Designing a minibinder against a clostridial cupin protein

The target was a cupin domain-containing protein from Clostridia, possibly one domain of it: MELKTRFSTDTAHKAHQDTILASDVLPAGMKAPFDHAWGYLDAPGEMEYHKHNKEEVYFFFQGDGFVRIDGEEIPVTVGDVVRIPPDAMHTVVNRKHQKLLWAALWWPVTE

The starting design was a helical minibinder of 65 residues: SSGLSPEQILLMIEVILSLAAGIGAEVFRLFKRKFRSFIEKNYGDNPEMKKEFEEIIEELEEENQ

Structure prediction before any mutation:
Amino acid sequence: MELKTRFSTDTAHKAHQDTILASDVLPAGMKAPFDHAWGYLDAPGEMEYHKHNKEEVYFFFQGDGFVRIDGEEIPVTVGDVVRIPPDAMHTVVNRKHQKLLWAALWWPVTE
Amino acid sequence: SSGLSPEQILLMIEVILSLAAGIGAEVFRLFKRKFRSFIEKNYGDNPEMKKEFEEIIEELEEENQ
Repeated sequence: MELKTRFSTDTAHKAHQDTILASDVLPAGMKAPFDHAWGYLDAPGEMEYHKHNKEEVYFFFQGDGFVRIDGEEIPVTVGDVVRIPPDAMHTVVNRKHQKLLWAALWWPVTE
Repeated sequence: SSGLSPEQILLMIEVILSLAAGIGAEVFRLFKRKFRSFIEKNYGDNPEMKKEFEEIIEELEEENQ
């Protein structure tokens, strides 16, 4: 049986040098082969520009914005999926006074 | 390749589709379409992956009537 979950600002916390709100995607105590977090911006701004040596994918659930990867901006909207290459500098950019919501899943690079 | 096994990919798909269903039918349909295309493109010659993917869709649509 699958339990429905969704993002809530009531349970979110500041993340990435306080540039976004984030929270767990999966219920507490659930184990998965990937790490996970919601990311959220509700006004113009951008996530801390960063990188890590991980496989990562973003899924966009609400809003319009951009993902910047190694200087290239890619427009995104609901339903879009963006792969983040390992060690690529990346961020999410919101240029509107509206909600931009995405889920990030990431896991260790293998081979 | 992502480095995930077929089972791990199906789990990821199920998680994302479950979240989408919680948001609404339109978001669910968008991700369903994206993942169906992904499965055909990358696992089109794998009947078990295709079967398991469609079972996930069926279960989620039954739960979210």

The site was a largely hydrophobic stretch of the target's β-strands, including Trp38, Phe59, Phe61, Leu105 and Trp107, bordered by loops. The binder's opening loop lay against the target's Trp107, its first helix ran across the strands, and its second helix reached the target's Val78, Gly79 and Asp80. Each round tested one or more binder substitutions on the incumbent, the best design up to that point. All structures and outcomes here were predicted by a model, and none was checked by experiment.

In round 1, Phe31→Ile made predicted binding much weaker. From the binder's second helix, Phe31 had rested on the target's Phe59, Phe60, Phe61 and Gly79, and with isoleucine the model could not place the binder reliably. Both side chains are hydrophobic, but a short, branched one probably could not cover this patch as a flat ring did.

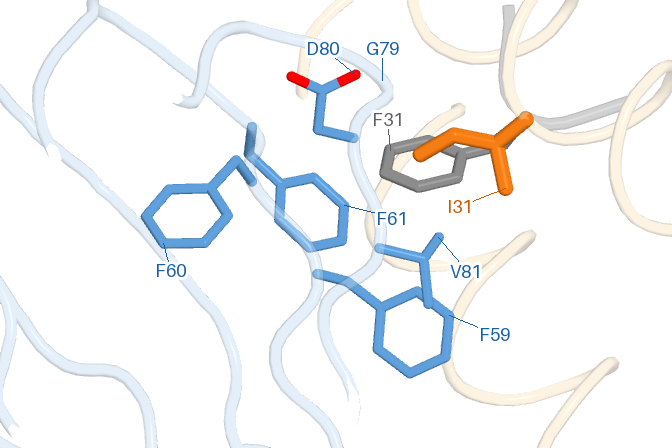
Phe31→Ile near the target's Phe59, Phe60, Phe61 and Gly79, with the old side chain gray, the new one orange and target residues blue. Each close-up shows one of several predicted models, with close polar atoms joined by dashes; the text goes by what most predictions agree on, which may be fewer bonds.

Round 2 combined Val15→Leu, Val27→Tyr and Lys34→Arg, and predicted affinity fell sharply. The valines had touched the target's Leu26 and Val78, respectively, while Lys34 had formed a salt bridge with its Asp80. Arginine kept the charge, but all three replacements were larger. No dependable arrangement emerged, and the blame could not be assigned to any one of them.

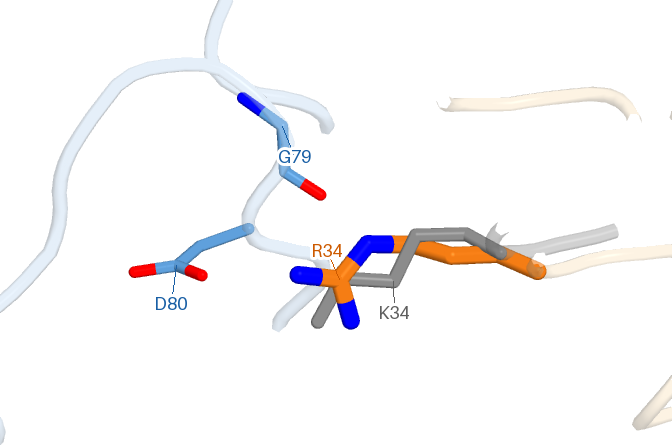
Lys34→Arg beside the target's Gly79 and Asp80.

With Ile16→Phe in round 3, the design became a far poorer predicted binder. Ile16, in the first helix, had nestled among the target's Phe59, Phe61 and Leu105. The variant's position on the target was uncertain, perhaps because a rigid ring needed more room than those side chains left.

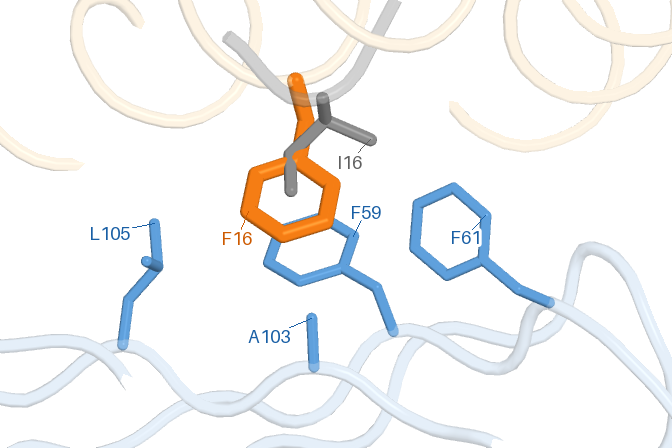
Ile16→Phe among the target's Phe59, Phe61, Ala103 and Leu105.

Round 4 tried Leu4→Tyr, and the modelled interaction got much weaker. Leu4, in the opening loop, had leaned on the target's Trp107. Tyrosine can stack against tryptophan, yet the model found no convincing complex. Its bulk or its hydroxyl may have fitted poorly where the aliphatic side chain had sat.

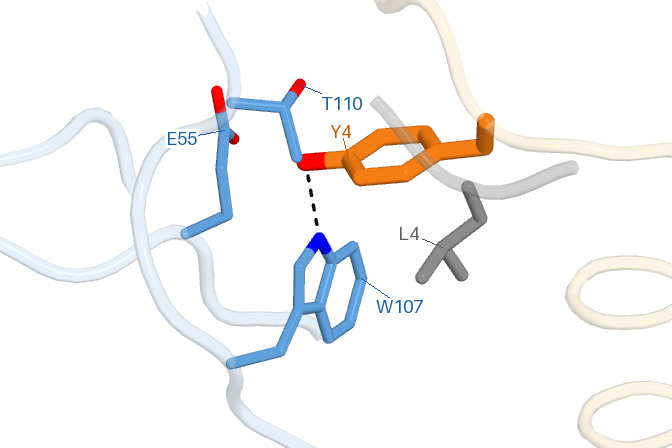
Leu4→Tyr near the target's Glu55, Trp107 and Thr110.

In round 5, Gly22→Glu increased predicted affinity. The glycine, in the first helix, had only grazed the target's Lys4, whereas glutamate lay against that lysine and formed a salt bridge with it. The charge pairing was a plausible source of the gain, and replacing a flexible glycine may also have steadied the helix. This design became the incumbent.

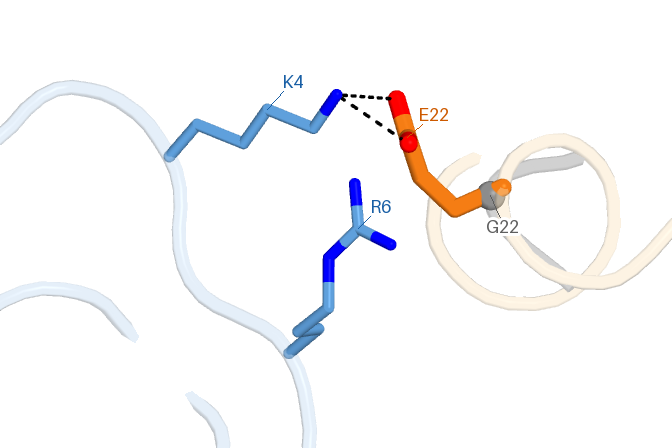
Gly22→Glu near the target's Lys4 and Arg6.

Phe35→Leu, in round 6, left the design less likely to bind, by the model. Phe35 had reached from the second helix to the target's Phe59, and leucine kept no lasting contact with the target. The binder's Met12 also lost Phe59, and its Leu30 lost the target's Gly79, suggesting that the ring had helped seat other side chains. The substitution was dropped.

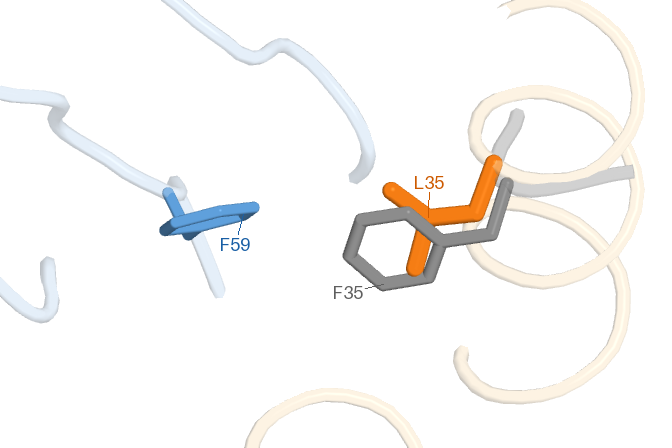
Phe35→Leu beside the target's Phe59.

Round 7 brought Leu19→Met, and predicted binding was essentially unchanged. From the first helix, methionine touched the target's Val25, Trp38 and Phe61, just as leucine had. The binder's Ala20 and Val27 gained contact with Phe61, to no evident benefit. One hydrophobic chain apparently served as well as the other, and the incumbent stayed.

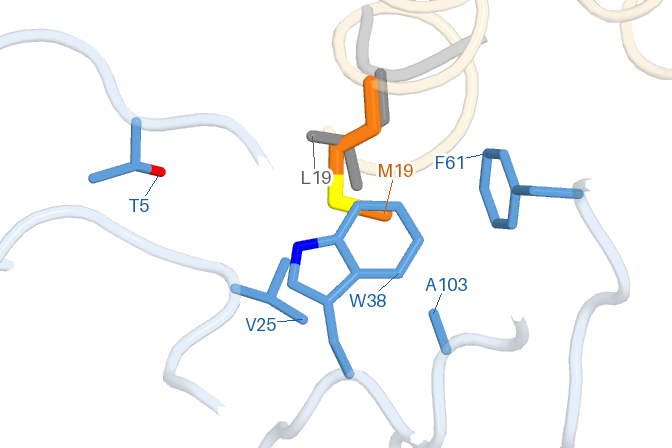
Leu19→Met among the target's Thr5, Val25, Trp38 and Phe61.

Round 8 joined Leu4→Phe, Val27→Thr and Phe35→Leu, giving a much poorer predicted binder. The original residues had met the target's Trp107, Val78 and Phe59, respectively, and the variant had no trustworthy placement. Phe35→Leu had already been unfavorable alone. The larger loss here hinted that the ring at position 4 or the hydroxyl at position 27 added to the cost, though their effects could not be separated.

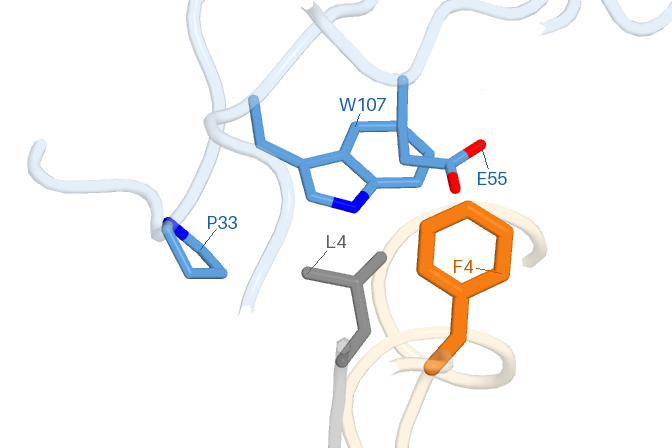
Leu4→Phe near the target's Pro33, Glu55 and Trp107.

In round 9, Leu19→Lys made the modelled interaction stronger. Lysine kept leucine's contacts with the target's Val25, Trp38 and Phe61, and added hydrogen bonds to the backbone of its Thr5 and Val25. A lysine can do both jobs, since its long hydrocarbon stem ends in an amino group. The binder's Ala20 and Val27 gained contact with Phe61, while its Glu22 lost the salt bridge to the target's Lys4.

Methionine had brought the same extra Phe61 contacts without a gain, so the hydrogen bonds were the likelier explanation. The design carrying Lys19 and Glu22 took over as incumbent.

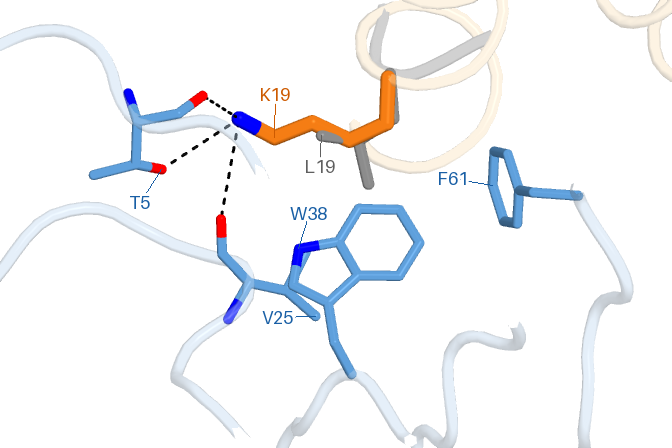
Leu19→Lys among the target's Thr5, Val25, Trp38 and Phe61.

Round 10 tested Ala20→Met, and predicted affinity decreased steeply. Ala20, in the first helix, had sat against the target's Phe61, and with methionine the model failed to settle on a binding arrangement. Where a methyl group already touched the target, there may have been no space for a longer chain.

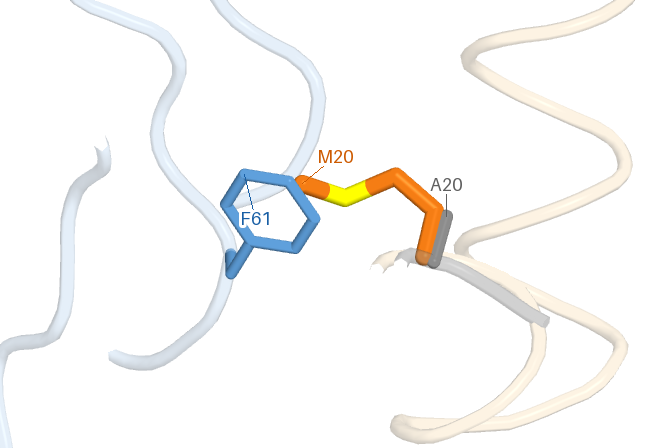
Ala20→Met beside the target's Phe61, with the variant overlaid on the earlier design's pose.

Ser2→Met, in round 11, left predicted affinity about where it was. Ser2, in the opening loop, had made a hydrogen bond to the target's Trp107 through its backbone, a bond that needs no particular side chain. Methionine kept it and also lay against the target's Glu55, Arg83 and Trp107. The added contacts brought no clear advantage, and serine was retained.

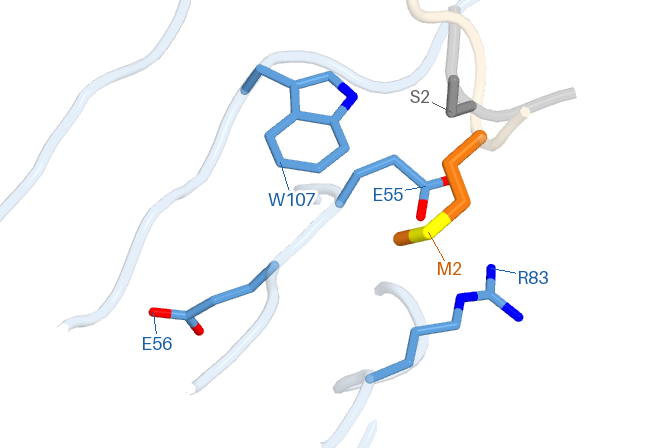
Ser2→Met near the target's Glu55, Arg83 and Trp107.

In round 12, Ser2→Asp, Glu22→Ile and Phe31→Met together made the design far less likely to bind, by the model. Asp2 lost the backbone bond to the target's Trp107 and only brushed its Thr110. Ile22 lay against the target's Lys4 and Arg6, which glutamate had merely skimmed, but offered them no opposite charge. Met31 held the target's Phe59, Phe61 and Gly79 while losing Phe60 and Val81, and the binder's Met12 slipped off Phe59. Losing the ring at position 31 echoed round 1, but any of the three could have contributed.

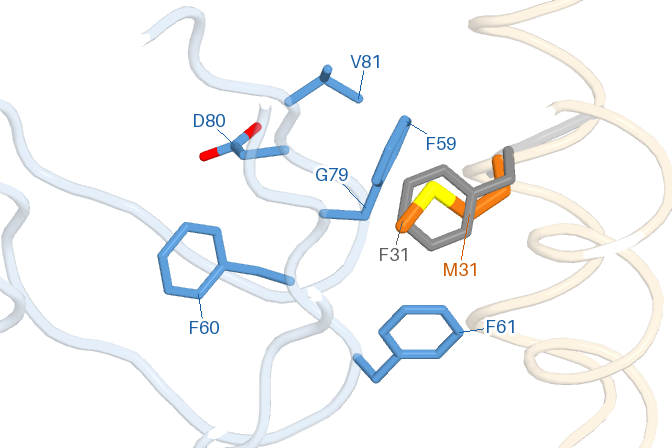
Phe31→Met near the target's Phe59, Phe60, Phe61, Gly79 and Val81.

Round 13 made the substitution Val27→Met, and predicted binding weakened greatly. Val27, in the second helix, had touched the target's Phe61 and Val78, and the variant could not be positioned with confidence. Together with the mixed rounds containing tyrosine and threonine, this suggested a preference for a compact, nonpolar side chain, although only methionine was tested alone.

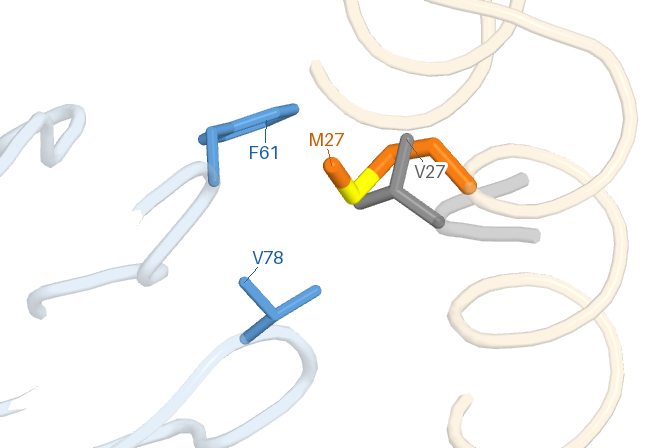
Val27→Met beside the target's Phe61 and Val78.

Gly3→Ser, Leu4→Phe and Ile16→Lys came together in round 14, and the modelled interaction was far weaker. Gly3 had scarcely met the target's Thr110, Leu4 had rested on its Trp107, and Ile16 had sat among its Phe59, Phe61 and Leu105. No reliable complex was obtained. A charge in that hydrophobic cluster would be costly without polar partners like those the binder's Lys19 had found, but the loop substitutions were suspects too.

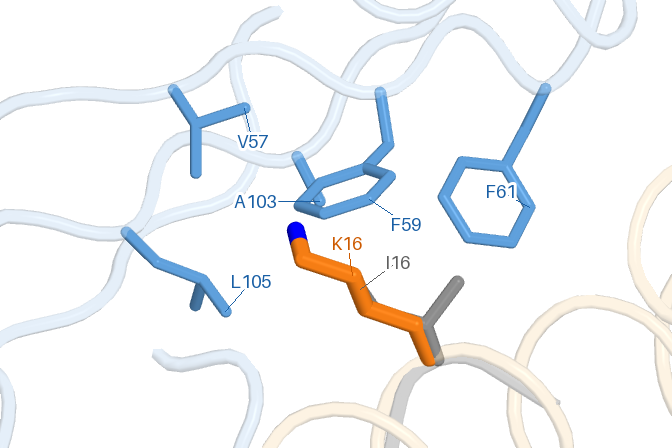
Ile16→Lys among the target's Phe59, Phe61 and Leu105, with the variant superimposed on the earlier design's pose.

Round 15 combined Leu11→Trp, Ile16→Ala and Glu22→Asp, with a large decrease in predicted affinity. In the first helix, Trp11 kept leucine's contacts with the target's Pro33 and Phe34 and extended to its Met30 and Ala32, while Asp22 formed a salt bridge with its Lys4. Ala16, however, touched only the target's Phe59, giving up Phe61 and Leu105. The binder's Val27 and Phe31 lost the target's Phe61 and Val81, respectively, and its Lys34 gained Gly79. A gap at position 16 was a reasonable explanation, though it was not tested in isolation.

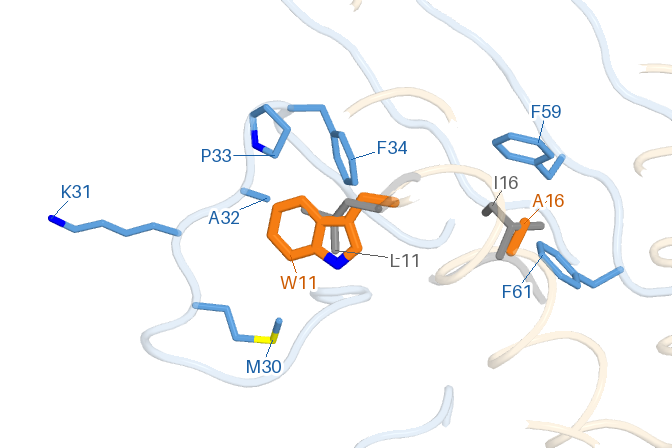
Leu11→Trp and Ile16→Ala, with the target's Met30, Ala32, Pro33, Phe34, Phe59 and Phe61.

In round 16, Met12→Arg produced a far poorer predicted binder. Met12 had extended from the first helix into a hollow lined by the target's Phe34, Phe59, Leu105 and Trp107. With arginine, the model gave no credible placement. A bulky, charged group was probably a poor match for those hydrophobic walls.

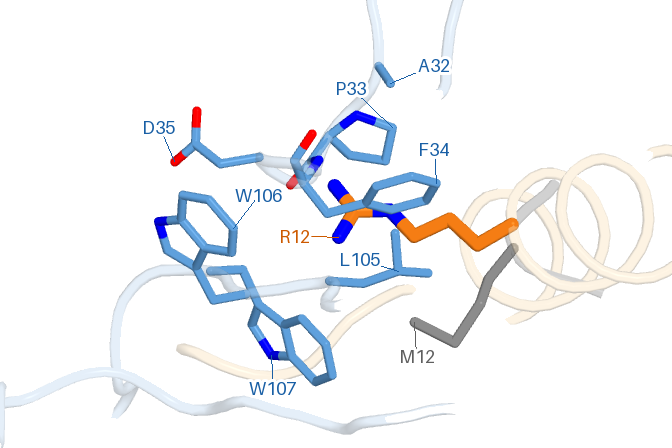
Met12→Arg near the target's Phe34, Leu105 and Trp107, with the variant laid over the earlier design's pose.

Round 17 tried Met12→Phe, and predicted binding was much weaker. The ring kept methionine's contacts and added the target's Val57, while the binder's Phe31 lost the target's Phe60. These modest shifts did not explain so large a drop. One possibility was that the hollow suited a slim, flexible chain, which neither phenylalanine nor arginine's broad tip could imitate.

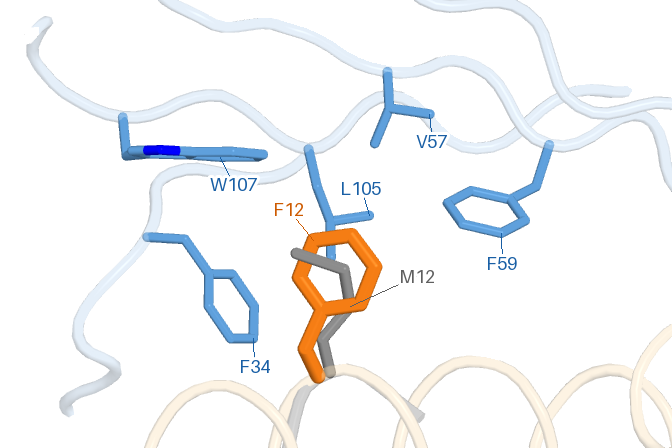
Met12→Phe among the target's Phe34, Val57, Phe59, Leu105 and Trp107.

In round 18, Glu22→Asp, Ile23→Phe and Glu59→Gln yielded a better predicted binder. Where glutamate had only skimmed the target's loop, Asp22 formed salt bridges with its Lys4 and Arg6 and lay against the arginine. Ile23, in the first helix, had touched just the target's Phe61, whereas Phe23 also reached its Trp38 and Leu101. The binder's position 59, in the third helix, had no persistent target contact before or after, and its Ala20 and Val27 lost Phe61.

Better charge pairing and fuller hydrophobic packing could both have helped, but no variant separated them, and Asp22 had also appeared in the unfavorable combination of round 15. All three substitutions passed into the new incumbent.

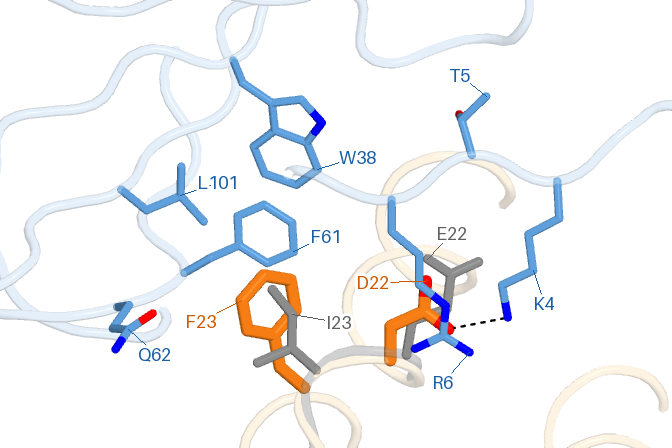
Ile23→Phe and Glu22→Asp, with the target's Lys4, Arg6, Trp38, Phe61 and Leu101.

With Phe31→Tyr in round 19, the modelled interaction held roughly steady. Tyrosine still rested on the target's Phe59, Phe61 and Gly79, and it exchanged packing against Phe60 and Val81 for hydrogen bonds to the backbone of Phe60 and Asp80. The binder's Lys34 lost its salt bridge to Asp80 and touched Gly79, which the binder's Leu30 no longer did. Gains and losses seemed to cancel, consistent with the ring being the important feature. Phenylalanine stayed.

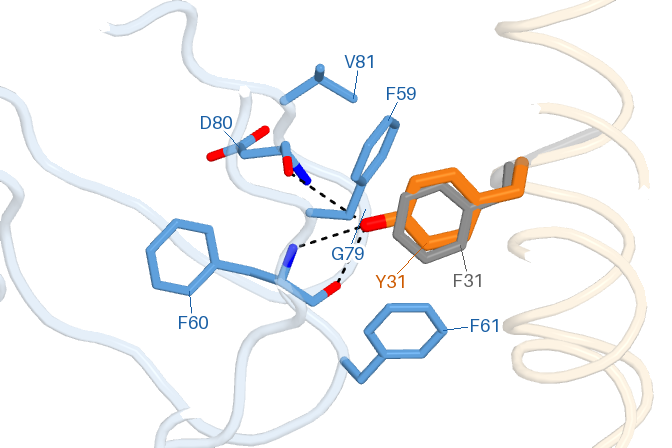
Phe31→Tyr near the target's Phe59, Phe60, Phe61, Gly79 and Asp80.

The best design overall was the incumbent from round 18: SSGLSPEQILLMIEVILSKAADFGAEVFRLFKRKFRSFIEKNYGDNPEMKKEFEEIIEQLEEENQ

It differed from the start by Leu19→Lys, Gly22→Asp (by way of glutamate), Ile23→Phe and Glu59→Gln. Its predicted binding was much stronger than that of the starting design, and the model was confident of the interface.

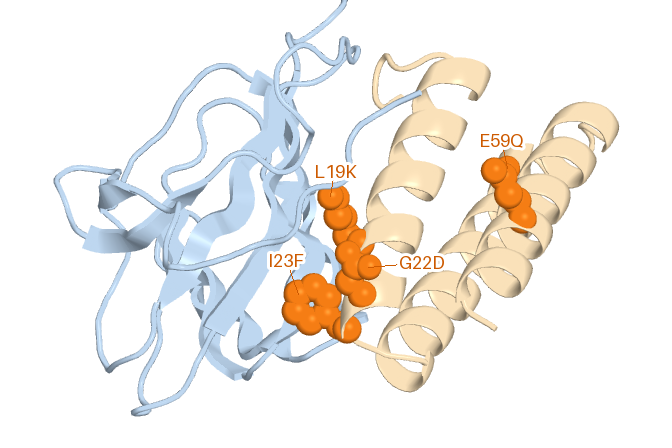
The whole final complex, with the target pale blue, the binder pale orange and the side chains that differ from the start as orange spheres.

For this target, the predictions favored a closely fitted hydrophobic center. On the binder, that meant a flexible methionine at position 12, facing the target's Phe34 and Leu105, and an isoleucine at 16, among its Phe59, Phe61 and Leu105. They also favored an aromatic ring at binder position 31 and phenylalanine at 35, both over the target's Phe59, along with leucine at 4 against its Trp107, a small residue at 20 and valine at 27.

The predicted gains clustered in one stretch of the binder's first helix. Position 19 favored lysine, which could pack and also reach the backbone of the target's Thr5 and Val25, and position 22 favored an acid facing its Lys4 and Arg6. Phenylalanine at 23, against the target's Trp38, Phe61 and Leu101, was supported only as part of a combination. The predictions argued against extra bulk at binder positions 4, 12, 16, 20 and 27, against charges without partners in the hydrophobic center, and against giving up the rings at 31 and 35.